Q: What is the target, and where does the binder sit?

A: It is a NUDIX hydrolase from Halobacteriales. The site is mostly strands and loops, with a little helix. Every binding outcome here is a prediction, drawn from computed structures of the complex rather than from measurement.

Q: The target's sequence is: MVNDWRDVRPQVLGVVRRGDELLVEFYEGPDEQFYRPLGGGIEFGESSENAVVREFDEELGIAVEPGAVLGTIENQFRWDGERFHEIAIVREIRFREDAAYDRAQFTVEESDGSRRTATWEPLDSFGTGKLLLPAGIEKLIQSEQSHLRSSARDTGSRSE

The starting minibinder, of 64 residues, is: MKFKTQREAKDWLLERGVWIVYQTKNGHLVFEDIDDNVYVVSPEGELVVMPYEEFPEYLKKISQ

Co-folded model of the target and the binder:
Amino acid sequence: MVNDWRDVRPQVLGVVRRGDELLVEFYEGPDEQFYRPLGGGIEFGESSENAVVREFDEELGIAVEPGAVLGTIENQFRWDGERFHEIAIVREIRFREDAAYDRAQFTVEESDGSRRTATWEPLDSFGTGKLLLPAGIEKLIQSEQSHLRSSARDTGSRSE
Amino acid sequence: MKFKTQREAKDWLLERGVWIVYQTKNGHLVFEDIDDNVYVVSPEGELVVMPYEEFPEYLKKISQ
């Protein structure tokens, strides 16, 4: 029950782009807020490709095609008094049905019965009033999108 | 401690291995480290550091 800080959690995050926008969930608590790409835990024996397809099916009921791995993020944090340690494989994916890109928002069905909203948010809106997590993912996504001359080094390398 | 921007403070903290973060509804960024220190960066770039046990009271103050 209380061994979350002893487990490293393998995760996959699915990056769905629509032009310069990113599909993200909005997380909101009494005093907290942030945005995060959809995804979830990678199960024993499961590839990250299969995990991201499964998570989007479970959460949205939408079929996706997995694409390239954009990178890996190691993240640690505390939530509700508990410490968490995750390693997230970040994968680019696309909706199999083009019509899904026309939806303005999505209802995300969580396993605990709660619901969150996912929306298309401009990539350049993060860091100016909106927080995209896990930390470092924004630069990883922007580096791939622009073939950026400077952004491949932004995951902690700009200071060199 | 004061940075020119909130983004500069965020980047500085992330480079130091402070890797726990969320945003308050009034725009502050909250970080933690392994030693239970809490780092709060205002929208204007001011950094305040406190022990974890002091954070709930501080959060109430900045949320008003």

What does Y52K do to this first incumbent?

A: Binder Tyr52, in the second helix, rests against target Arg78. The variant is predicted to bind worse. It has no reliable placement, perhaps because lysine brings a positive charge beside the arginine.

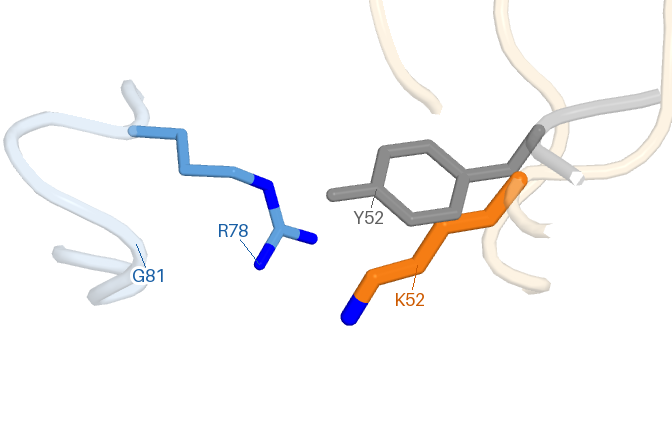
Y52K near target Arg78 and Gly81, with the old side chain gray, the new one orange and target residues blue. Here and below, any dashes link polar atoms that lie close in one sampled model; the text counts only contacts that most of the models share.

Q: What about Y22E with P56A?

A: Binder Tyr22, in the first strand, lies against target Glu32, while Pro56 in the second helix has no lasting contact. The pair is expected to hurt, leaving the docking uncertain. Repulsion between glutamates is plausible, though this variant cannot separate the mutations.

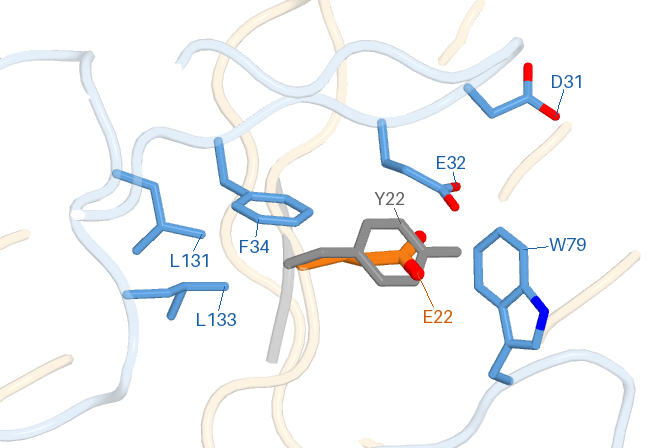
Y22E near target Asp31, Glu32 and Phe34.

Q: And I20H with S63R?

A: Binder Ile20, in the first strand, grazes target Gln76, and Ser63, in the second helix, grazes target Asp31. Predicted binding is worse. No dependable complex emerges to show which mutation is responsible.

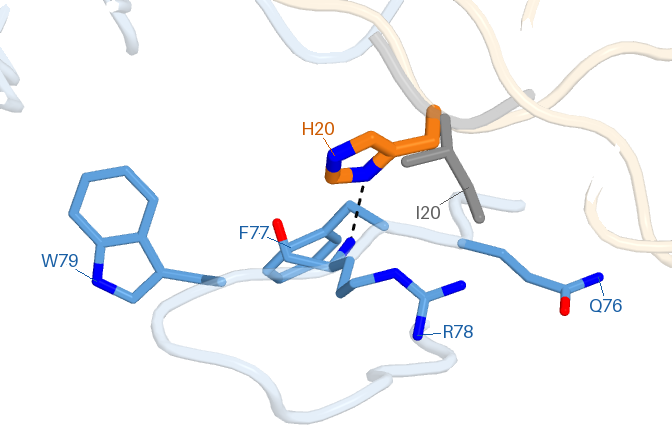
I20H near target Gln76 and Phe77.

Q: How does Y52Q fare?

A: It replaces the binder tyrosine lying against target Arg78, and is expected to make little difference, so the incumbent stays. Glutamine only brushes that arginine. Binder Trp19 gains contact with target Arg83, and binder Lys25 loses its backbone hydrogen bond with target Asp31. The ring seems dispensable, pointing to charge as lysine's problem.

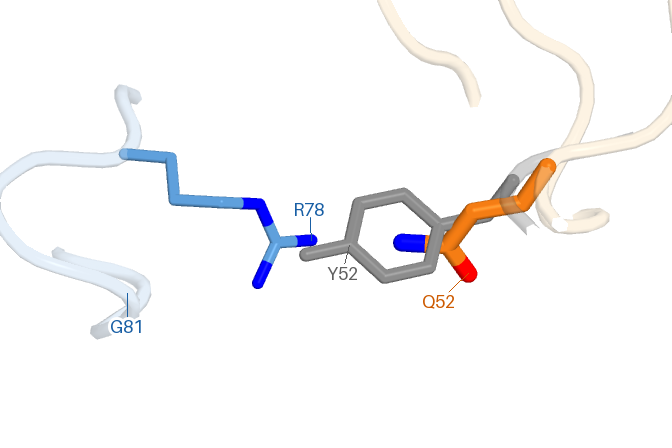
Y52Q near target Arg78 and Gly81.

Q: What does Y22E do alone?

A: The binder again gives up the ring beside target Glu32, and is predicted to bind worse. Its placement is uncertain even without P56A, possibly because target Asp31 and Glu32 repel another acid.

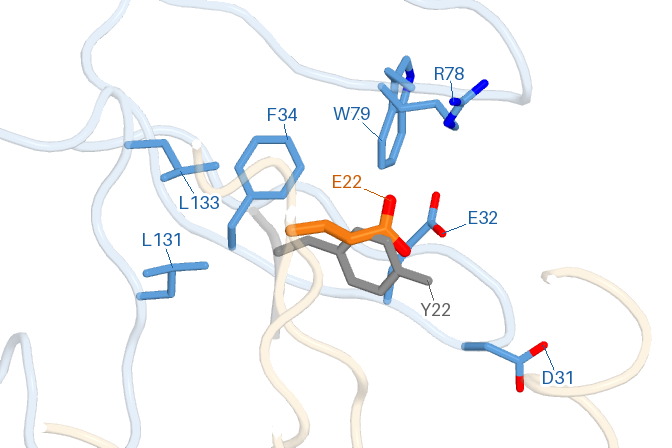
Y22E near target Asp31, Glu32 and Phe34.

Q: And Y22H?

A: Histidine replaces that same tyrosine against target Glu32. Predicted binding is about level, and the incumbent stands. The packing survives, although binder Lys25 loses its backbone bond with target Asp31. Another flat ring can apparently do the job.

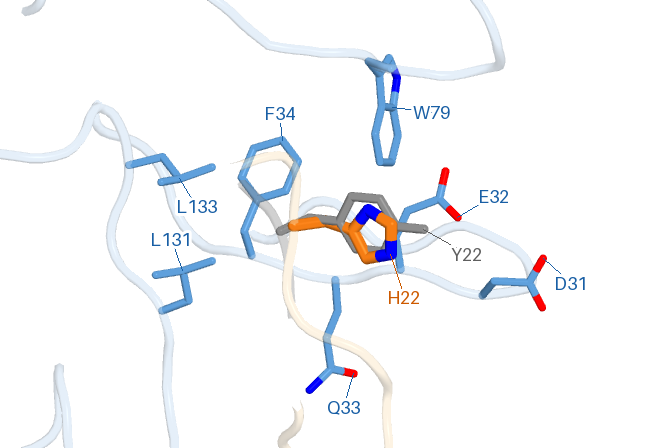
Y22H near target Glu32, Gln33 and Phe34.

Q: What happens with I20Y?

A: Binder Ile20 makes only glancing contact with target Gln76. The mutation is expected to hurt. No trustworthy arrangement results, and the ring may be too bulky here, which would also fit the histidine variant.

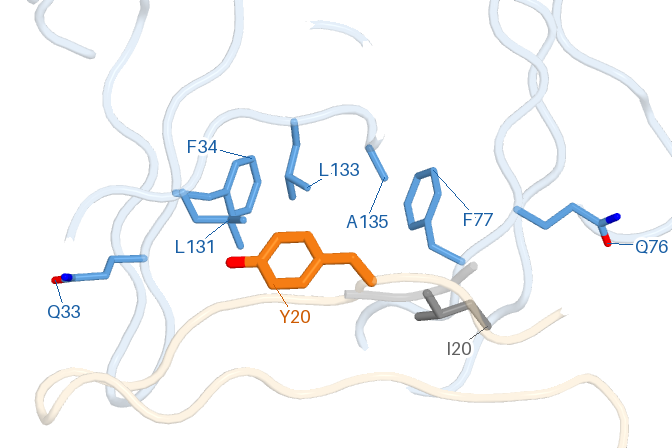
I20Y, overlaid on the incumbent's pose, near target Gln76, Leu131 and Leu133.

Q: What about K10Y with I20V?

A: Binder Lys10, in the first helix, has no stable partner on the target, and Ile20 skims target Gln76. This variant is predicted to bind better and becomes the incumbent. Tyr10 settles against target Thr128, and Val20 against target Leu131. Both add plausible packing, so neither can take sole credit.

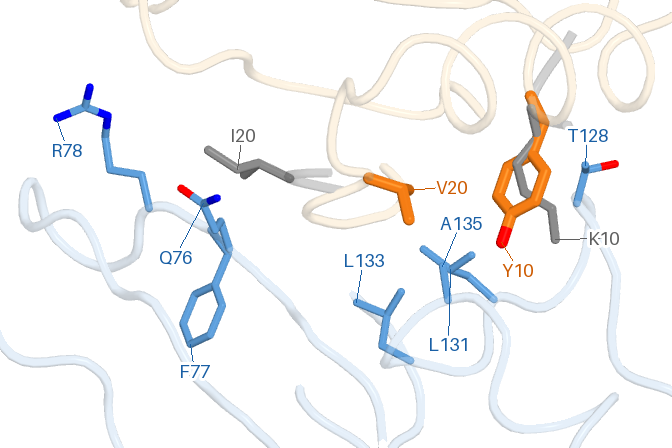
K10Y and I20V near target Gln76, Thr128 and Leu131.

Q: With those carried forward, what does Y22L do?

A: Binder Tyr22 now touches target Glu32 and Phe34. Leucine is expected to hurt. It keeps only the Glu32 contact, and binder Gln23 loses a hydrogen bond to target Gln33, though binder Val20 gains target Leu133 and Ala135. A branched side chain may fit this surface less well than a ring.

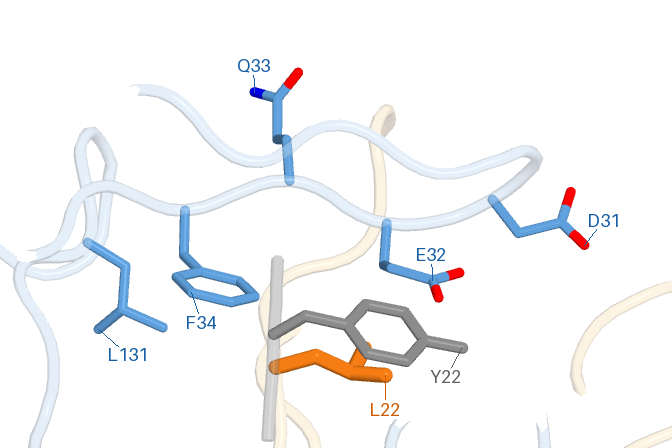
Y22L near target Glu32, Gln33 and Phe34.

Q: And Q23Y?

A: Binder Gln23, in the first strand, pairs backbones with target Gln33 and makes a further hydrogen bond to it. It also bonds to the backbone of target Thr128 and Gly129 and touches Leu131. The variant is predicted to bind far worse, with no clear docking position. Tyrosine probably cannot reproduce the compact amide's bonding network.

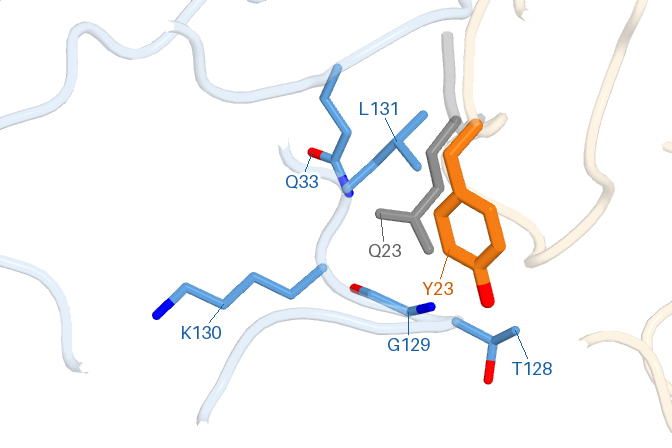
Q23Y near target Gln33, Thr128, Gly129 and Leu131.

Q: How about L29Y?

A: Binder Leu29, in the second strand, sits against target Thr128 and Leu131. The mutation is expected to be roughly neutral and is not kept. Tyrosine retains only Leu131, which may be the contact that matters more.

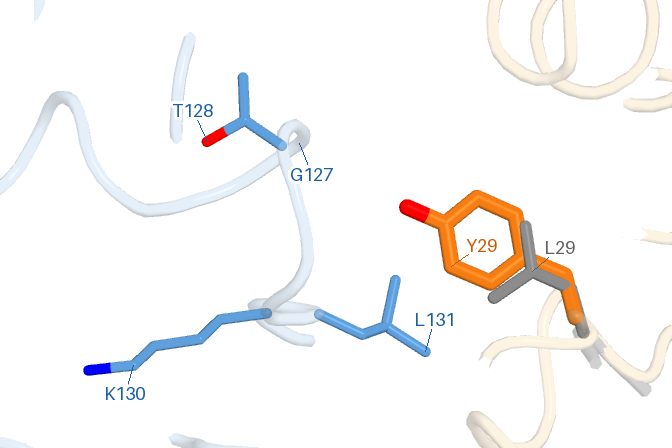
L29Y near target Thr128 and Leu131.

Q: What comes of R7E with Y52T?

A: Binder Arg7, in the first helix, touches target Thr128 and lies near the similarly charged target Lys139. Binder Tyr52 leans on target Arg78. Together the mutations are expected to hurt badly, and the binder cannot be placed reliably. The contacts don't explain so large a loss, since the charge reversal looks favorable beside Lys139, and neither mutation is isolated.

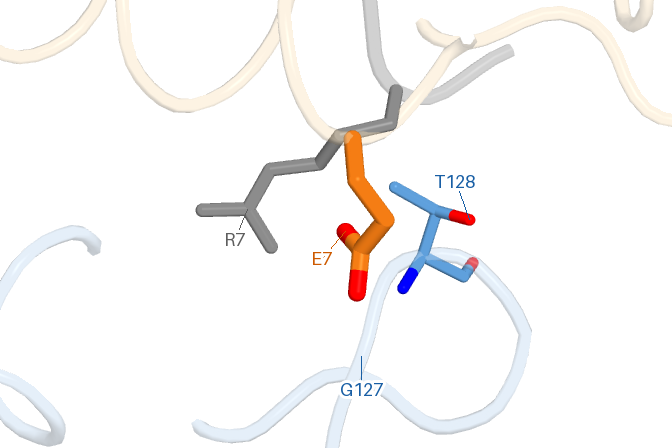
R7E near target Gly127 and Thr128.

Q: And V21Q?

A: Binder Val21, in the first strand, has only faint contact with target Phe34, Phe77, Arg78 and Leu133. The variant is predicted to bind far better and takes over as incumbent. Gln21 hydrogen-bonds to the backbone of target Gln76 and Arg78 and lies against Phe77. Binder Trp19 gains target Glu74 and Asn75, and binder Val20 gains target Leu133. The longer, polar side chain likely anchors the strand to backbone groups that valine's side chain cannot bond with.

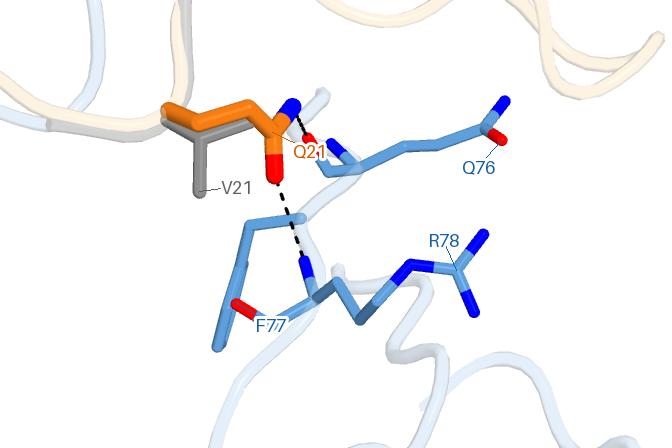
V21Q near target Gln76, Phe77 and Arg78.

Q: What does L59R do on that background?

A: Binder Leu59, in the second helix, rests on target Asp31. Predicted binding hardly changes, so leucine stays. Arginine forms a salt bridge with target Glu32, binder Thr24 meets target Asp31, and binder Lys25 adds hydrogen bonds to target Pro30 and Asp31. These polar gains may merely replace interactions with water.

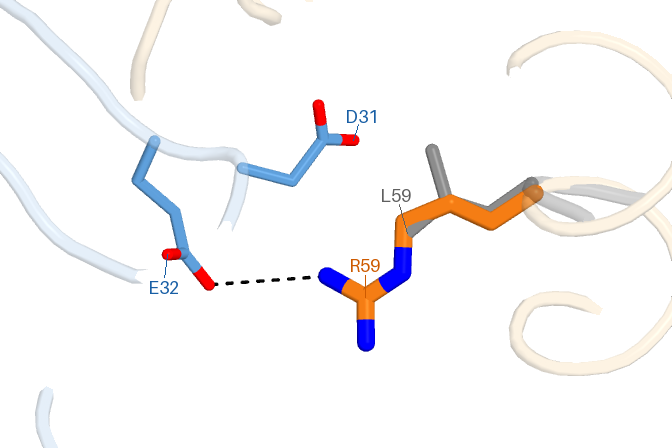
L59R near target Asp31 and Glu32.

Q: What about Y22N?

A: In the incumbent, binder Tyr22 lies against target Glu32. Asparagine is expected to hurt. It hydrogen-bonds to that glutamate and touches both it and target Phe34, while binder Gln6 and Arg7 pick up target Thr128. However, binder Trp19 loses target Glu74, and binder Gln23 loses a hydrogen bond to target Gln33, as it does with Y22L. A ring may help hold that neighboring glutamine in place.

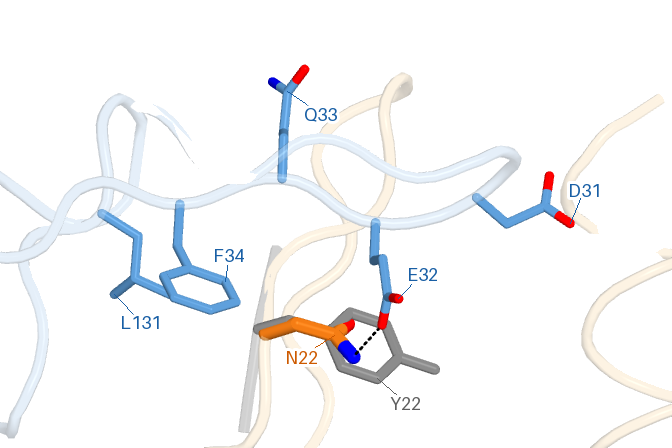
Y22N near target Glu32, Gln33 and Phe34.

Q: How does I34E fare?

A: Binder Ile34, in a loop, now just brushes target Gln76 and Arg83. The mutation is expected to help, and joins the incumbent. Glu34 hydrogen-bonds to target Gln76 and makes a backbone hydrogen bond to target Arg83, while binder Arg7 gains a salt bridge with target Glu138. An acid probably suits this polar, arginine-bearing patch better than a hydrocarbon.

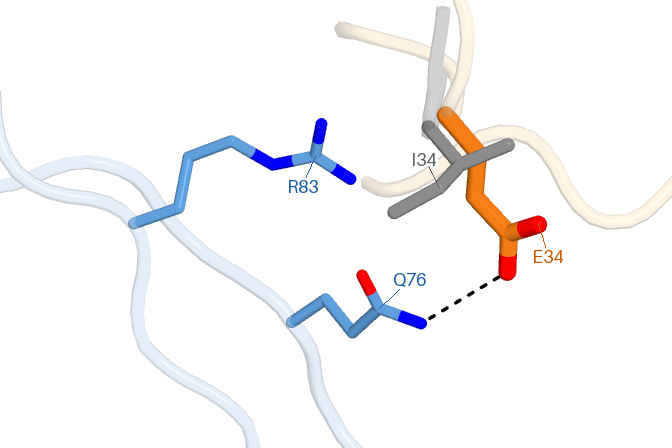
I34E near target Gln76 and Arg83.

Q: And E32G?

A: The binder's own Glu32, in the second strand, lies against target Arg78 and forms a salt bridge with it. This variant is predicted to bind far worse. Glycine holds no lasting contact, binder Gln21 loses its bond to target Gln76, and binder Trp19 loses target Glu74 and Asn75, although binder Val20 gains target Ala135. The salt bridge likely steadies this whole side, and glycine may also loosen the strand.

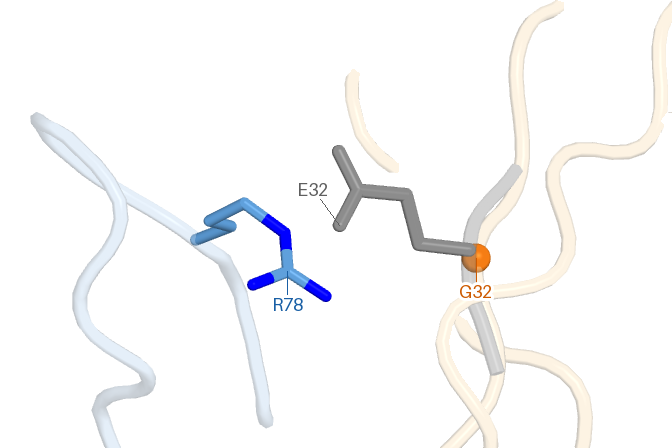
E32G near target Arg78.

Q: Which design is best overall?

A: The one carrying K10Y, I20V, V21Q and I34E. It is predicted to bind far better than the start, with a confidently modeled interface.

Its sequence is: MKFKTQREAYDWLLERGVWVQYQTKNGHLVFEDEDDNVYVVSPEGELVVMPYEEFPEYLKKISQ

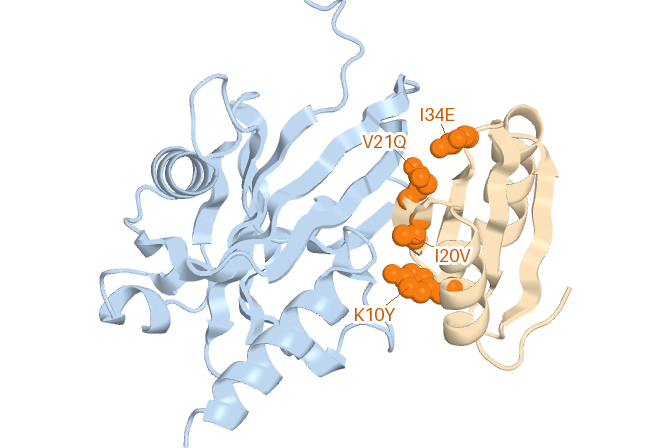
The final complex, with the target pale blue, the binder pale orange and the side chains of K10Y, I20V, V21Q and I34E as orange spheres.

Q: What does this target want from a binder?

A: The predictions favor a first strand that hydrogen-bonds to the target's backbone, with binder Gln21 reaching target Gln76 and Arg78, and binder Gln23 engaging target Gln33 and Gly129. Between them, position 22 does best with a ring, either tyrosine or histidine. Binder Trp19 lies along target Glu74 to Gln76, while binder Val20 and Leu29 give hydrophobic cover to target Leu131, though valine's benefit is seen only together with Tyr10.

They also favor acids facing target Arg78 and Arg83, supplied by binder Glu32, Glu34 and Asp36. Binder positions 29, 52 and 59 have some freedom, accepting tyrosine, glutamine and arginine respectively. The changes the predictions argue against are a bulky ring at binder position 20, loss of the ring at 22, lysine at 52, R7E combined with Y52T, tyrosine at 23 and glycine at 32.